Mutating an antibody Fv against a Vibrionales DUF4376 domain-containing protein

Target sequence: MISWPSLVKLDGDDELIYVASEQDFQAECSDMILGDDDHLIDSEGDSYSLKSHSNQLSLAKRADQYSVESVTKLIRNHEFQKAEVCLMKIHFLTIEEAIQSLAFERR

Starting antibody: VH: EVQLQQSGAELVKPGASVKLSCTSSGFPVTRSIAQWVKQRPEEGLEWIGRILLYNGDTKYDPKFQGKATITVDTSSNTAYLQLNSLTSEDTALYYCTRGKNYNPIRKTYWGQGTLVTVSA VL: DIQMTQSPASLSASVGETVTITCRASGNIGTRLSWFQQKQGKSPQLLVYSASRLADGVPSRFSGSGSGTQYSLKINSLQPEDFGTYYCQHHEDGPATFGGGTKLEIK

The predicted pose of the binder on its target:
């Protein structure tokens, strides 16, 4: 069971994509051209590979596990790319908190 | 601020080639996609092809295989469309698009179009 | 090798009317269908993606529906600014294909 909200990480891009639910994930990502190293990271730190077939995306659990520290690093890279400055004060207590910090970019 | 600027109108002879450009500013090149779309006067839209800027991979509609070549110069953030062996059928307005996340539909920007006229 | 058949080719309607434009795919494309509006002299603009999802900023009087091979764009309470040409488009990891277009004229 995937823990929402989640982030999508595209290989070769520091910009992360916030997704609130399975429906939101399909809406945001089903049209994307995906590579083998693209994956979703859920609120528990589990990661999932993305596979496209004609009608929708499917998710398969990977062995990789994210920590709060590794998710925070991804978010720092995301903010650095977006703002072109280093935000050394970014810190989170849980993975879910870290992911939710990106929720407002959808607006 | 993201902006797309396409090159100016072209007037060319049959049999010649032309190379159109589409430069974006304020748009990161990583995991971005560029697409080209043709529109003949009083006709509908035709998808030509796309290029993935990160690795240079291309795909084309079969009708444009051999006619069109899409390339990119990442250092200038510019995508190109080359059209070969021009005929009157190639007279059209050519749009470029750029999009994030390799998404050809959402979060895309359209250029203003470049008119190519092949004079008889 | 998917072909898109869009109908009608042209349509006249009065302000306040409801109109429906259809697209038929030659094979199952699921929800990978989008609708674009092109006003005279302008670039196309996305109205609907994933068959039924409204693009940002699109008025709720627009709605898309359908799956598989049959798709519709509905415009409720037609406004003067809605005239122009409408295109469906499918895409699925290979070449994308536009429908033939529907020219909407408002009396």
């Amino acid at each position: 069971m995937i823990s929402w909200p989640s982030l999508v990480k595209l290989d070769g891009d520091d910009e992360l994509i916030y997704v609130a639910s399975e429906q939101d994930f399909q809406a945001e990502c089903s049209d994307m051209i995906l590579g083998d190293d693209d994956h979703l990271i859920d609120s528990e730190g589990d990661s999932y590979s993305l596979k496209s077939h004609s009608n929708q995306l499917s998710l398969a659990k990977r062995a990789d596990q994210y920590s709060v520290e590794s998710v925070t690093k991804l978010i720092r890279n995301h903010e650095f790319q977006k703002a072109e400055v280093c935000l050394m004060k970014i810190h989170f207590l849980t993975i879910e908190e870290a992911i939710q910090s990106l929720a407002f970019e959808r607006r | 601020e993201v902006q797309l600027q396409q090159s100016g109108a072209e007037l060319v002879k049959p049999g010649a080639s032309v190379k159109l450009s589409c430069t974006s500013s304020g748009f990161p090149v990583t995991r971005s996609i560029a697409q080209w779309v043709k529109q003949r006067p009083e006709e509908g839209l035709e998808w030509i092809g796309r290029i993935l800027l990160y690795n240079g991979d291309t795909k084309y509609d079969p009708k444009f295989q051999g006619k069109a070549t899409i390339t990119v110069d990442t250092s200038s953030n510019t995508a190109y469309l080359q059209l070969n062996s021009l005929t009157s059928e190639d007279t059209a307005l050519y749009y470029c698009t750029r999009g994030k996340n390799y998404n050809p539909i959402r979060k895309t920007y359209w250029g203003q179009g470049t008119l190519v006229t092949v004079s008889a | 090798d998917i072909q898109m058949t869009q109908s009608p080719a042209s349509l006249s309607a009065s302000v306040g009317e409801t109109v429906t434009i259809t697209c038929r795919a030659s094979g199952n494309i699921g929800t990978r269908l989008s609708w674009f509006q092109q006003k005279q002299g302008k670039s196309p603009q996305l109205l609907v993606y994933s068959a039924s999802r409204l693009a940002d900023g699109v008025p709720s009087r627009f709605s898309g529906s359908g799956s598989g091979t049959q798709y519709s764009l509905k415009i409720n309470s037609l406004q003067p600014e809605d005239f122009g040409t409408y295109y469906c488009q499918h895409h699925e990891d290979g070449p994308a294909t536009f429908g033939g277009g529907t020219k909407l004229e408002i009396k």

The target site is acidic, with Glu28 on a helix and Asp13, Glu15, Asp31 and Asp38 in loops that also carry hydrophobic Leu10, Met32 and Ile33. Numbering runs sequentially along each chain, not by an antibody scheme. All structures here are predicted, and each binding outcome is computed from them rather than measured. Each round tests one mutation against the baseline, the best design so far.

Q: What does light-chain Y49A do?

A: It is predicted to impair binding. This framework tyrosine only grazes target Ala27 and Asp31. The alanine variant cannot be placed reliably on the target, so contacts do not explain the loss.

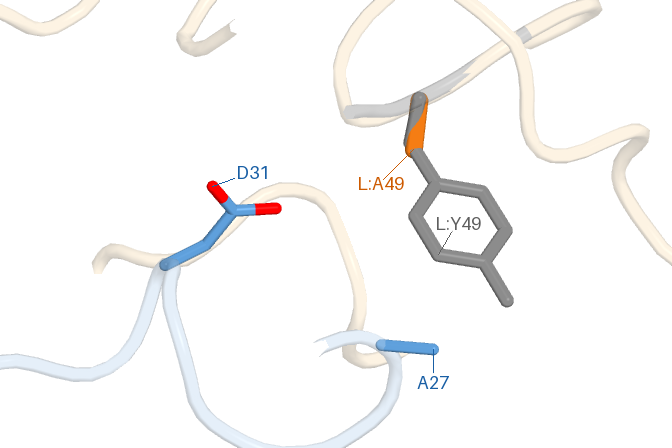
Light-chain Y49A is overlaid on the earlier pose, with the old side chain gray, the new one orange, and target Ala27 and Asp31 blue. The close-ups each come from a single predicted structure, whose polar contacts are dashed; a bond that most other predictions lack is treated as absent in the text.

Q: How does light-chain G30H fare?

A: It comes out far behind in the prediction. This CDR-L1 glycine has no consistent target contact, and the variant's pose is uncertain. The loop may lack room for a side chain.

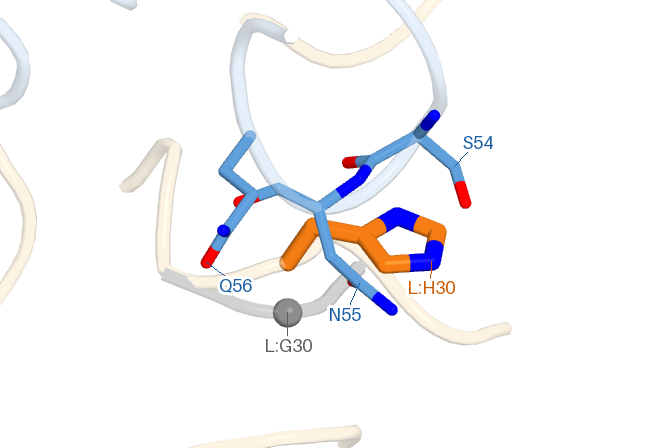
Light-chain G30H on the earlier pose, with target Ser54, Asn55 and Gln56.

Q: What about light-chain T31I?

A: It is predicted to improve binding and becomes the baseline. In CDR-L1, threonine merely brushes target Asn55, whereas isoleucine rests against target Gln26, Ala27 and Ser30, suggesting that its larger nonpolar surface fits there. Meanwhile, the backbone hydrogen bond with target Ile33 passes from heavy-chain Tyr102 to its neighbor Asn101.

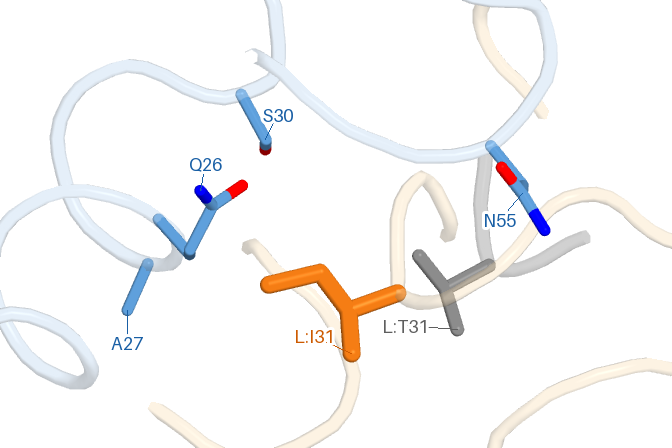
Light-chain T31I with target Gln26, Ala27, Ser30 and Asn55.

Q: What follows from heavy-chain I105V?

A: Predicted binding is essentially unchanged, and the baseline stays. This CDR-H3 isoleucine lies against target Asp31, which the shorter valine hardly reaches, so that contact seems to contribute little.

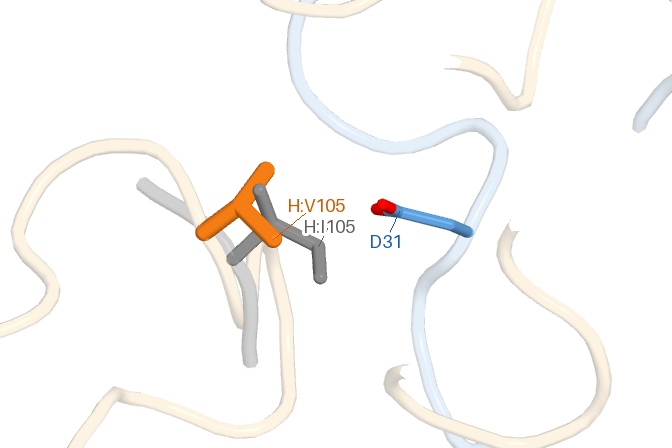
Heavy-chain I105V with target Asp31.

Q: How does light-chain S50R compare?

A: The variant is a poorer predicted binder. In CDR-L2, serine hydrogen-bonds to target Ser30 and the Ala27 backbone. Arginine instead forms a salt bridge with target Asp31 and bonds to the Asn55 backbone, while light-chain Ile31 loses target Gln26. A small polar residue apparently fits better beside the helix.

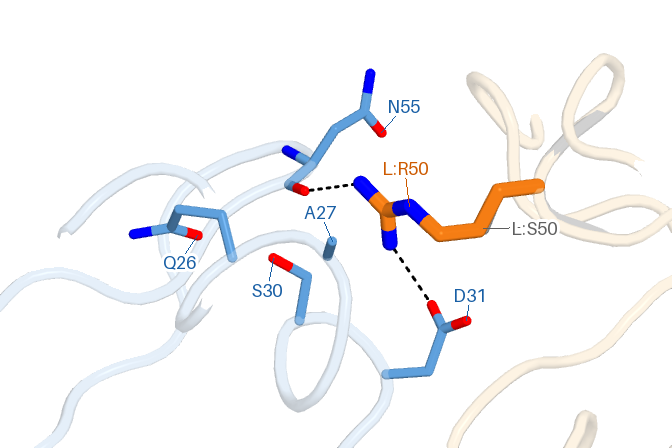
Light-chain S50R, with the old binder overlaid on the new pose, near target Gln26, Ala27, Ser30, Asp31 and Asn55.

Q: What does light-chain G94D do?

A: It is predicted to impair binding sharply. The CDR-L3 glycine skims target Ile33, while aspartate finds no lasting partner. Salt bridges rearrange elsewhere, and heavy-chain Arg106 loses target Glu28. The loop may depend on glycine's small size or flexibility.

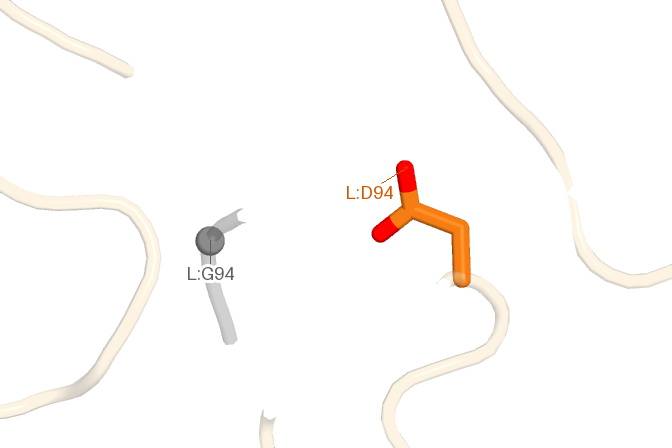
Light-chain G94D, with the old binder overlaid on the new pose and no target residue close enough to draw.

Q: How does light-chain I31L fare?

A: It comes out behind in the prediction. Leucine loses isoleucine's contacts with target Gln26, Ala27 and Ser30. Both side chains are hydrophobic and equal in size, so the position of the branch probably matters.

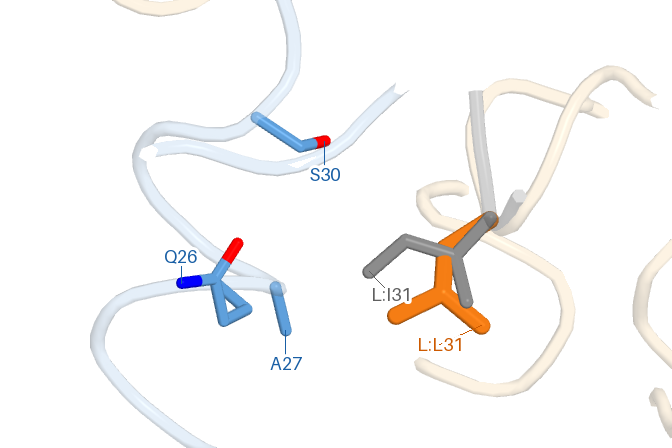
Light-chain I31L with target Gln26, Ala27 and Ser30.

Q: What happens with light-chain G94L?

A: This is a much poorer predicted binder. Glycine lightly touches target Ile33, and the leucine variant has no dependable pose. With both a charged and a nonpolar replacement behind, charge alone is an unlikely cause.

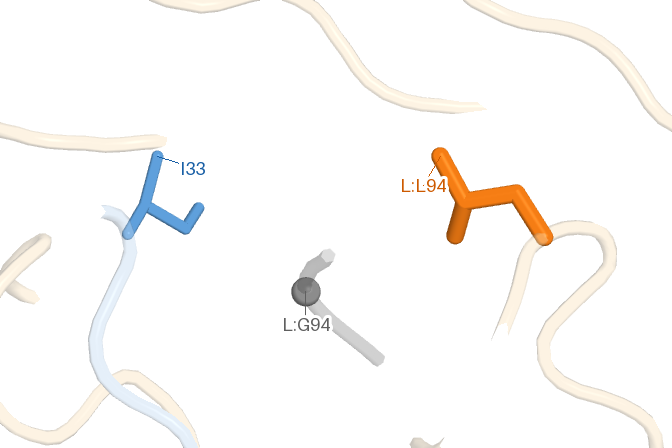
Light-chain G94L on the earlier pose, with target Ile33.

Q: What about light-chain G30V?

A: It falls far behind in the prediction. Glycine now grazes target Asn55, but valine makes no consistent contact, and neighboring light-chain Ile31 loses target Gln26 and Ser30. As with histidine, added bulk may distort the loop.

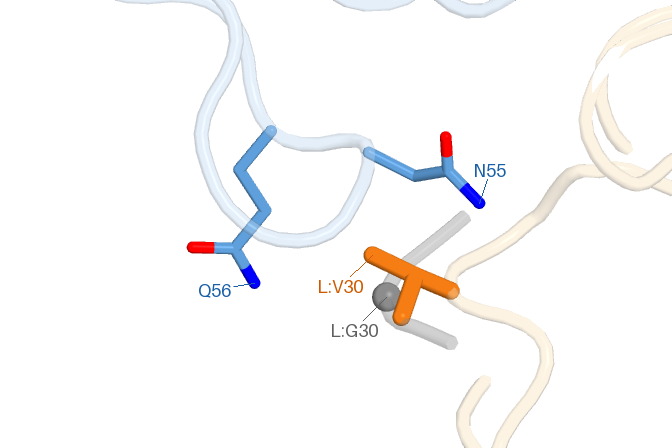
Light-chain G30V with target Asn55 and Gln56.

Q: How does light-chain Y49K compare?

A: It is predicted to impair binding greatly. In this baseline, tyrosine both hydrogen-bonds to and lies against target Glu28. Lysine scarcely reaches target Ala27 and Glu28, so a complementary charge seems no substitute for the ring and hydroxyl.

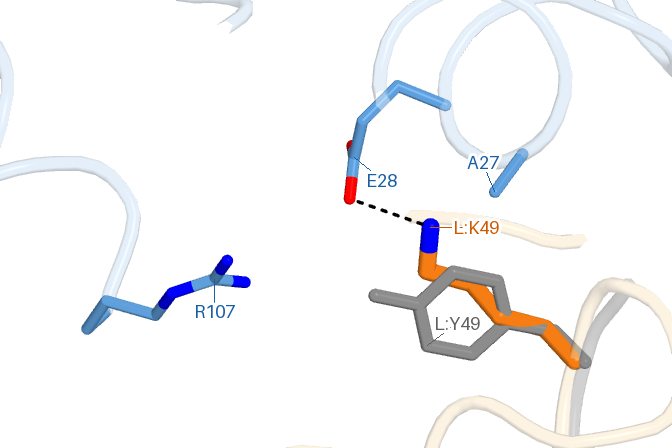
Light-chain Y49K with target Ala27, Glu28 and Arg107.

Q: What does heavy-chain Y102N do?

A: It comes out ahead in the prediction and joins light-chain T31I in the baseline. The CDR-H3 tyrosine contacts target Leu10, Glu15, Ile17 and Met32. Asparagine instead settles against target Ile33, making a backbone-to-backbone hydrogen bond and another from its side chain to that backbone. Heavy-chain Asn101 shifts from target Ile33 to Asp13 and Ile17. The small amide plausibly suits this exposed stretch of backbone.

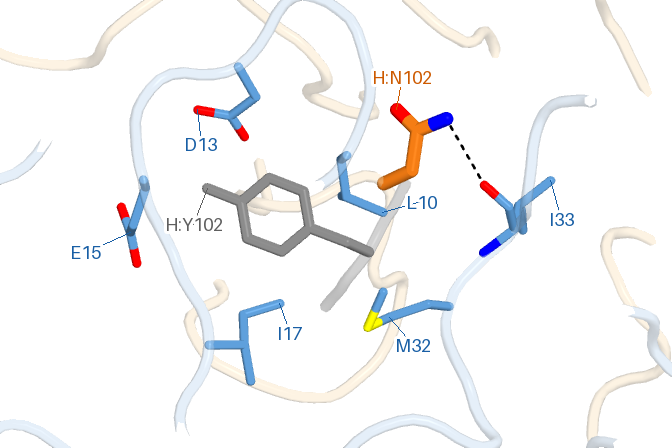
Heavy-chain Y102N with target Leu10, Asp13, Glu15, Ile17, Met32 and Ile33.

Q: What follows from light-chain D56K?

A: The result is a far poorer predicted binder. The CDR-L2 aspartate rests against target Arg107, whereas lysine has no stable contact, perhaps through charge repulsion. Heavy-chain Asn102 also loses its backbone pairing with target Ile33.

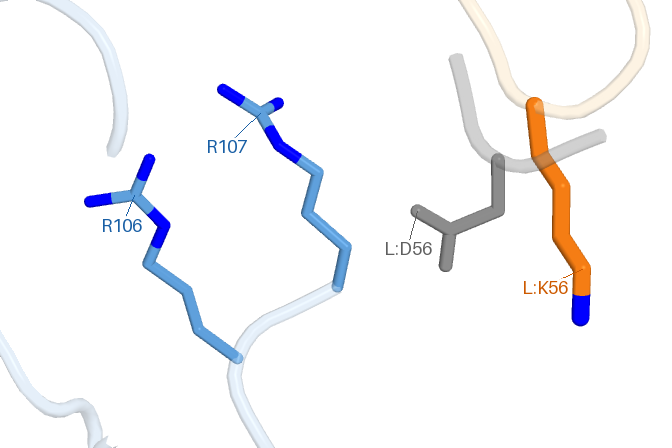
Light-chain D56K with target Arg106 and Arg107.

Q: How does heavy-chain N103K fare?

A: The prediction is about level, so asparagine stays. Its CDR-H3 contacts with target Asp31 and Met32 give way to a lysine salt bridge with Glu15, while heavy-chain Asn101 loses target Asp13 and Ile17. Gains and losses may cancel in this round.

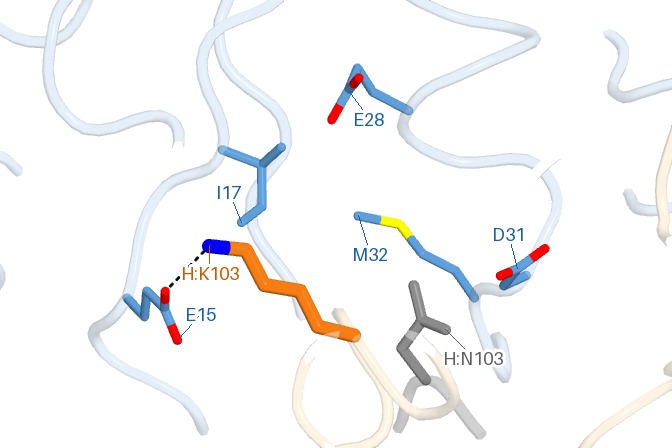
Heavy-chain N103K with target Glu15, Ile17, Glu28, Asp31 and Met32.

Q: What happens with heavy-chain K100H?

A: The mutation is predicted to impair binding. The CDR-H3 lysine only brushes target Glu15. Histidine hydrogen-bonds to target Asp13, but heavy-chain Asn101 loses its own bond there and its contact with target Ile17. The new bond may come at the neighbor's expense.

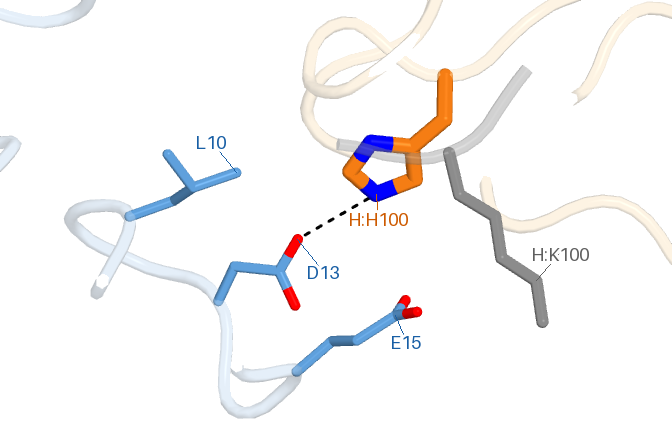
Heavy-chain K100H with target Leu10, Asp13 and Glu15.

Q: What about light-chain Y49I?

A: It comes out far behind in the prediction. Isoleucine gives up tyrosine's hold on target Glu28 and only skims target Asp31, which loses its hydrogen bond with light-chain His91. Hydrophobic bulk alone appears insufficient.

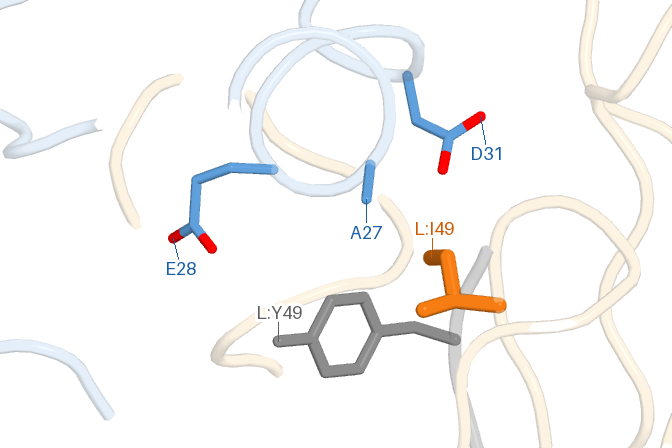
Light-chain Y49I with target Ala27, Glu28 and Asp31.

Q: How does heavy-chain R106F compare?

A: Predicted binding hardly moves, and the baseline stands. The CDR-H3 arginine forms a salt bridge with target Glu28 and hydrogen-bonds to the target Arg107 backbone, while phenylalanine just grazes Glu28. A new bridge from heavy-chain Lys100 to target Glu15 may compensate.

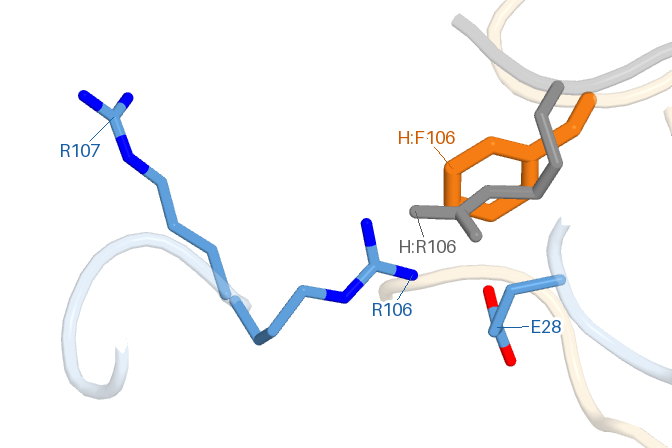
Heavy-chain R106F with target Glu28, Arg106 and Arg107.

Q: What does heavy-chain R106D do?

A: It roughly ties in the prediction and is not kept. Aspartate replaces the salt bridge with a like charge near target Glu28, and heavy-chain Lys100 again takes over target Glu15 from heavy-chain Lys107. The contacts do not fully explain this tolerance.

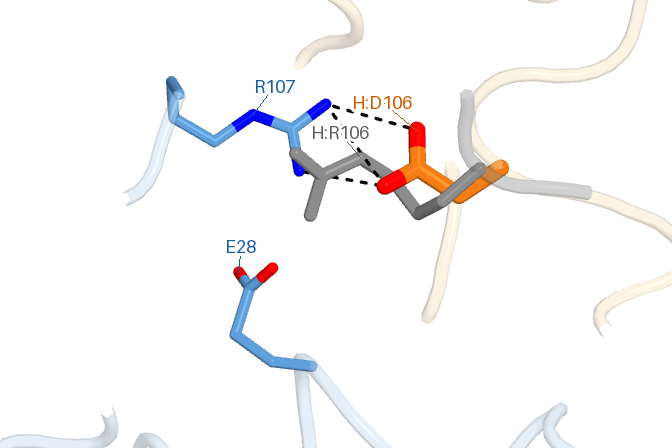
Heavy-chain R106D with target Glu28 and Arg107.

Q: How does light-chain R53I fare?

A: It is a much poorer predicted binder. The CDR-L2 arginine forms salt bridges with target Asp24 and Glu28, despite lying near target Arg106. Isoleucine retains only the contact with target Ala27, and light-chain Tyr49 loses its hydrogen bond to target Glu28. Positive charge probably helps anchor this acidic helix.

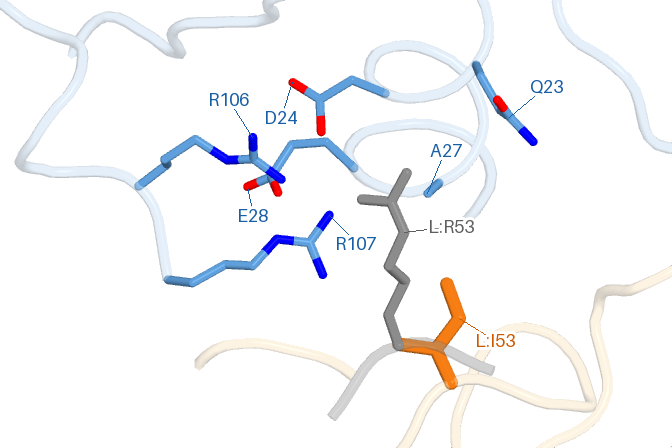
Light-chain R53I with target Gln23, Asp24, Ala27, Glu28, Arg106 and Arg107.

The best design carries light-chain T31I and heavy-chain Y102N. It is a far better predicted binder than the start, with a confidently modelled interface.

Final antibody: VH: EVQLQQSGAELVKPGASVKLSCTSSGFPVTRSIAQWVKQRPEEGLEWIGRILLYNGDTKYDPKFQGKATITVDTSSNTAYLQLNSLTSEDTALYYCTRGKNNNPIRKTYWGQGTLVTVSA VL: DIQMTQSPASLSASVGETVTITCRASGNIGIRLSWFQQKQGKSPQLLVYSASRLADGVPSRFSGSGSGTQYSLKINSLQPEDFGTYYCQHHEDGPATFGGGTKLEIK

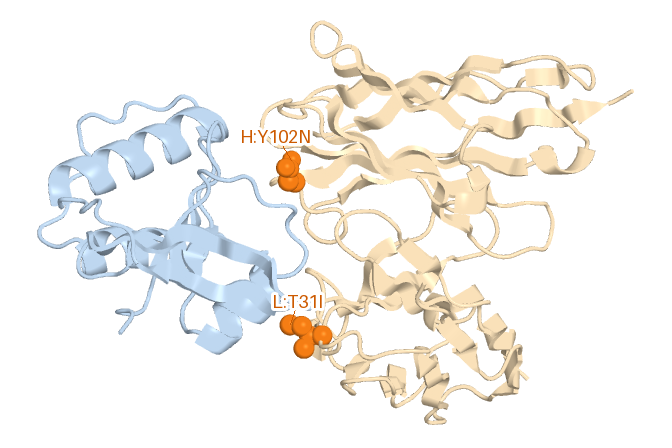
The final complex shows the target in pale blue, the binder in pale orange and the mutated side chains as orange spheres.

Around the target helix, the predictions favor light-chain Tyr49 with its ring and hydroxyl at Glu28, positive light-chain Arg53 at Asp24 and Glu28, small polar light-chain Ser50 at Ala27, and beta-branched light-chain Ile31 at Gln26. They also favor acidic light-chain Asp56 beside target Arg107.

Along the target loops, they favor the compact amide of heavy-chain Asn102 at the Ile33 backbone, with heavy-chain Asn101 reaching Asp13. Heavy-chain Arg31 bridges to target Asp38 in the model but is untested. Heavy-chain positions 103, 105 and 106 tolerate the replacements tried.

The predictions argue against replacing light-chain Gly30 or Gly94 despite their sparse contacts, against histidine at heavy-chain position 100, and against adding positive charge simply because the target is acidic.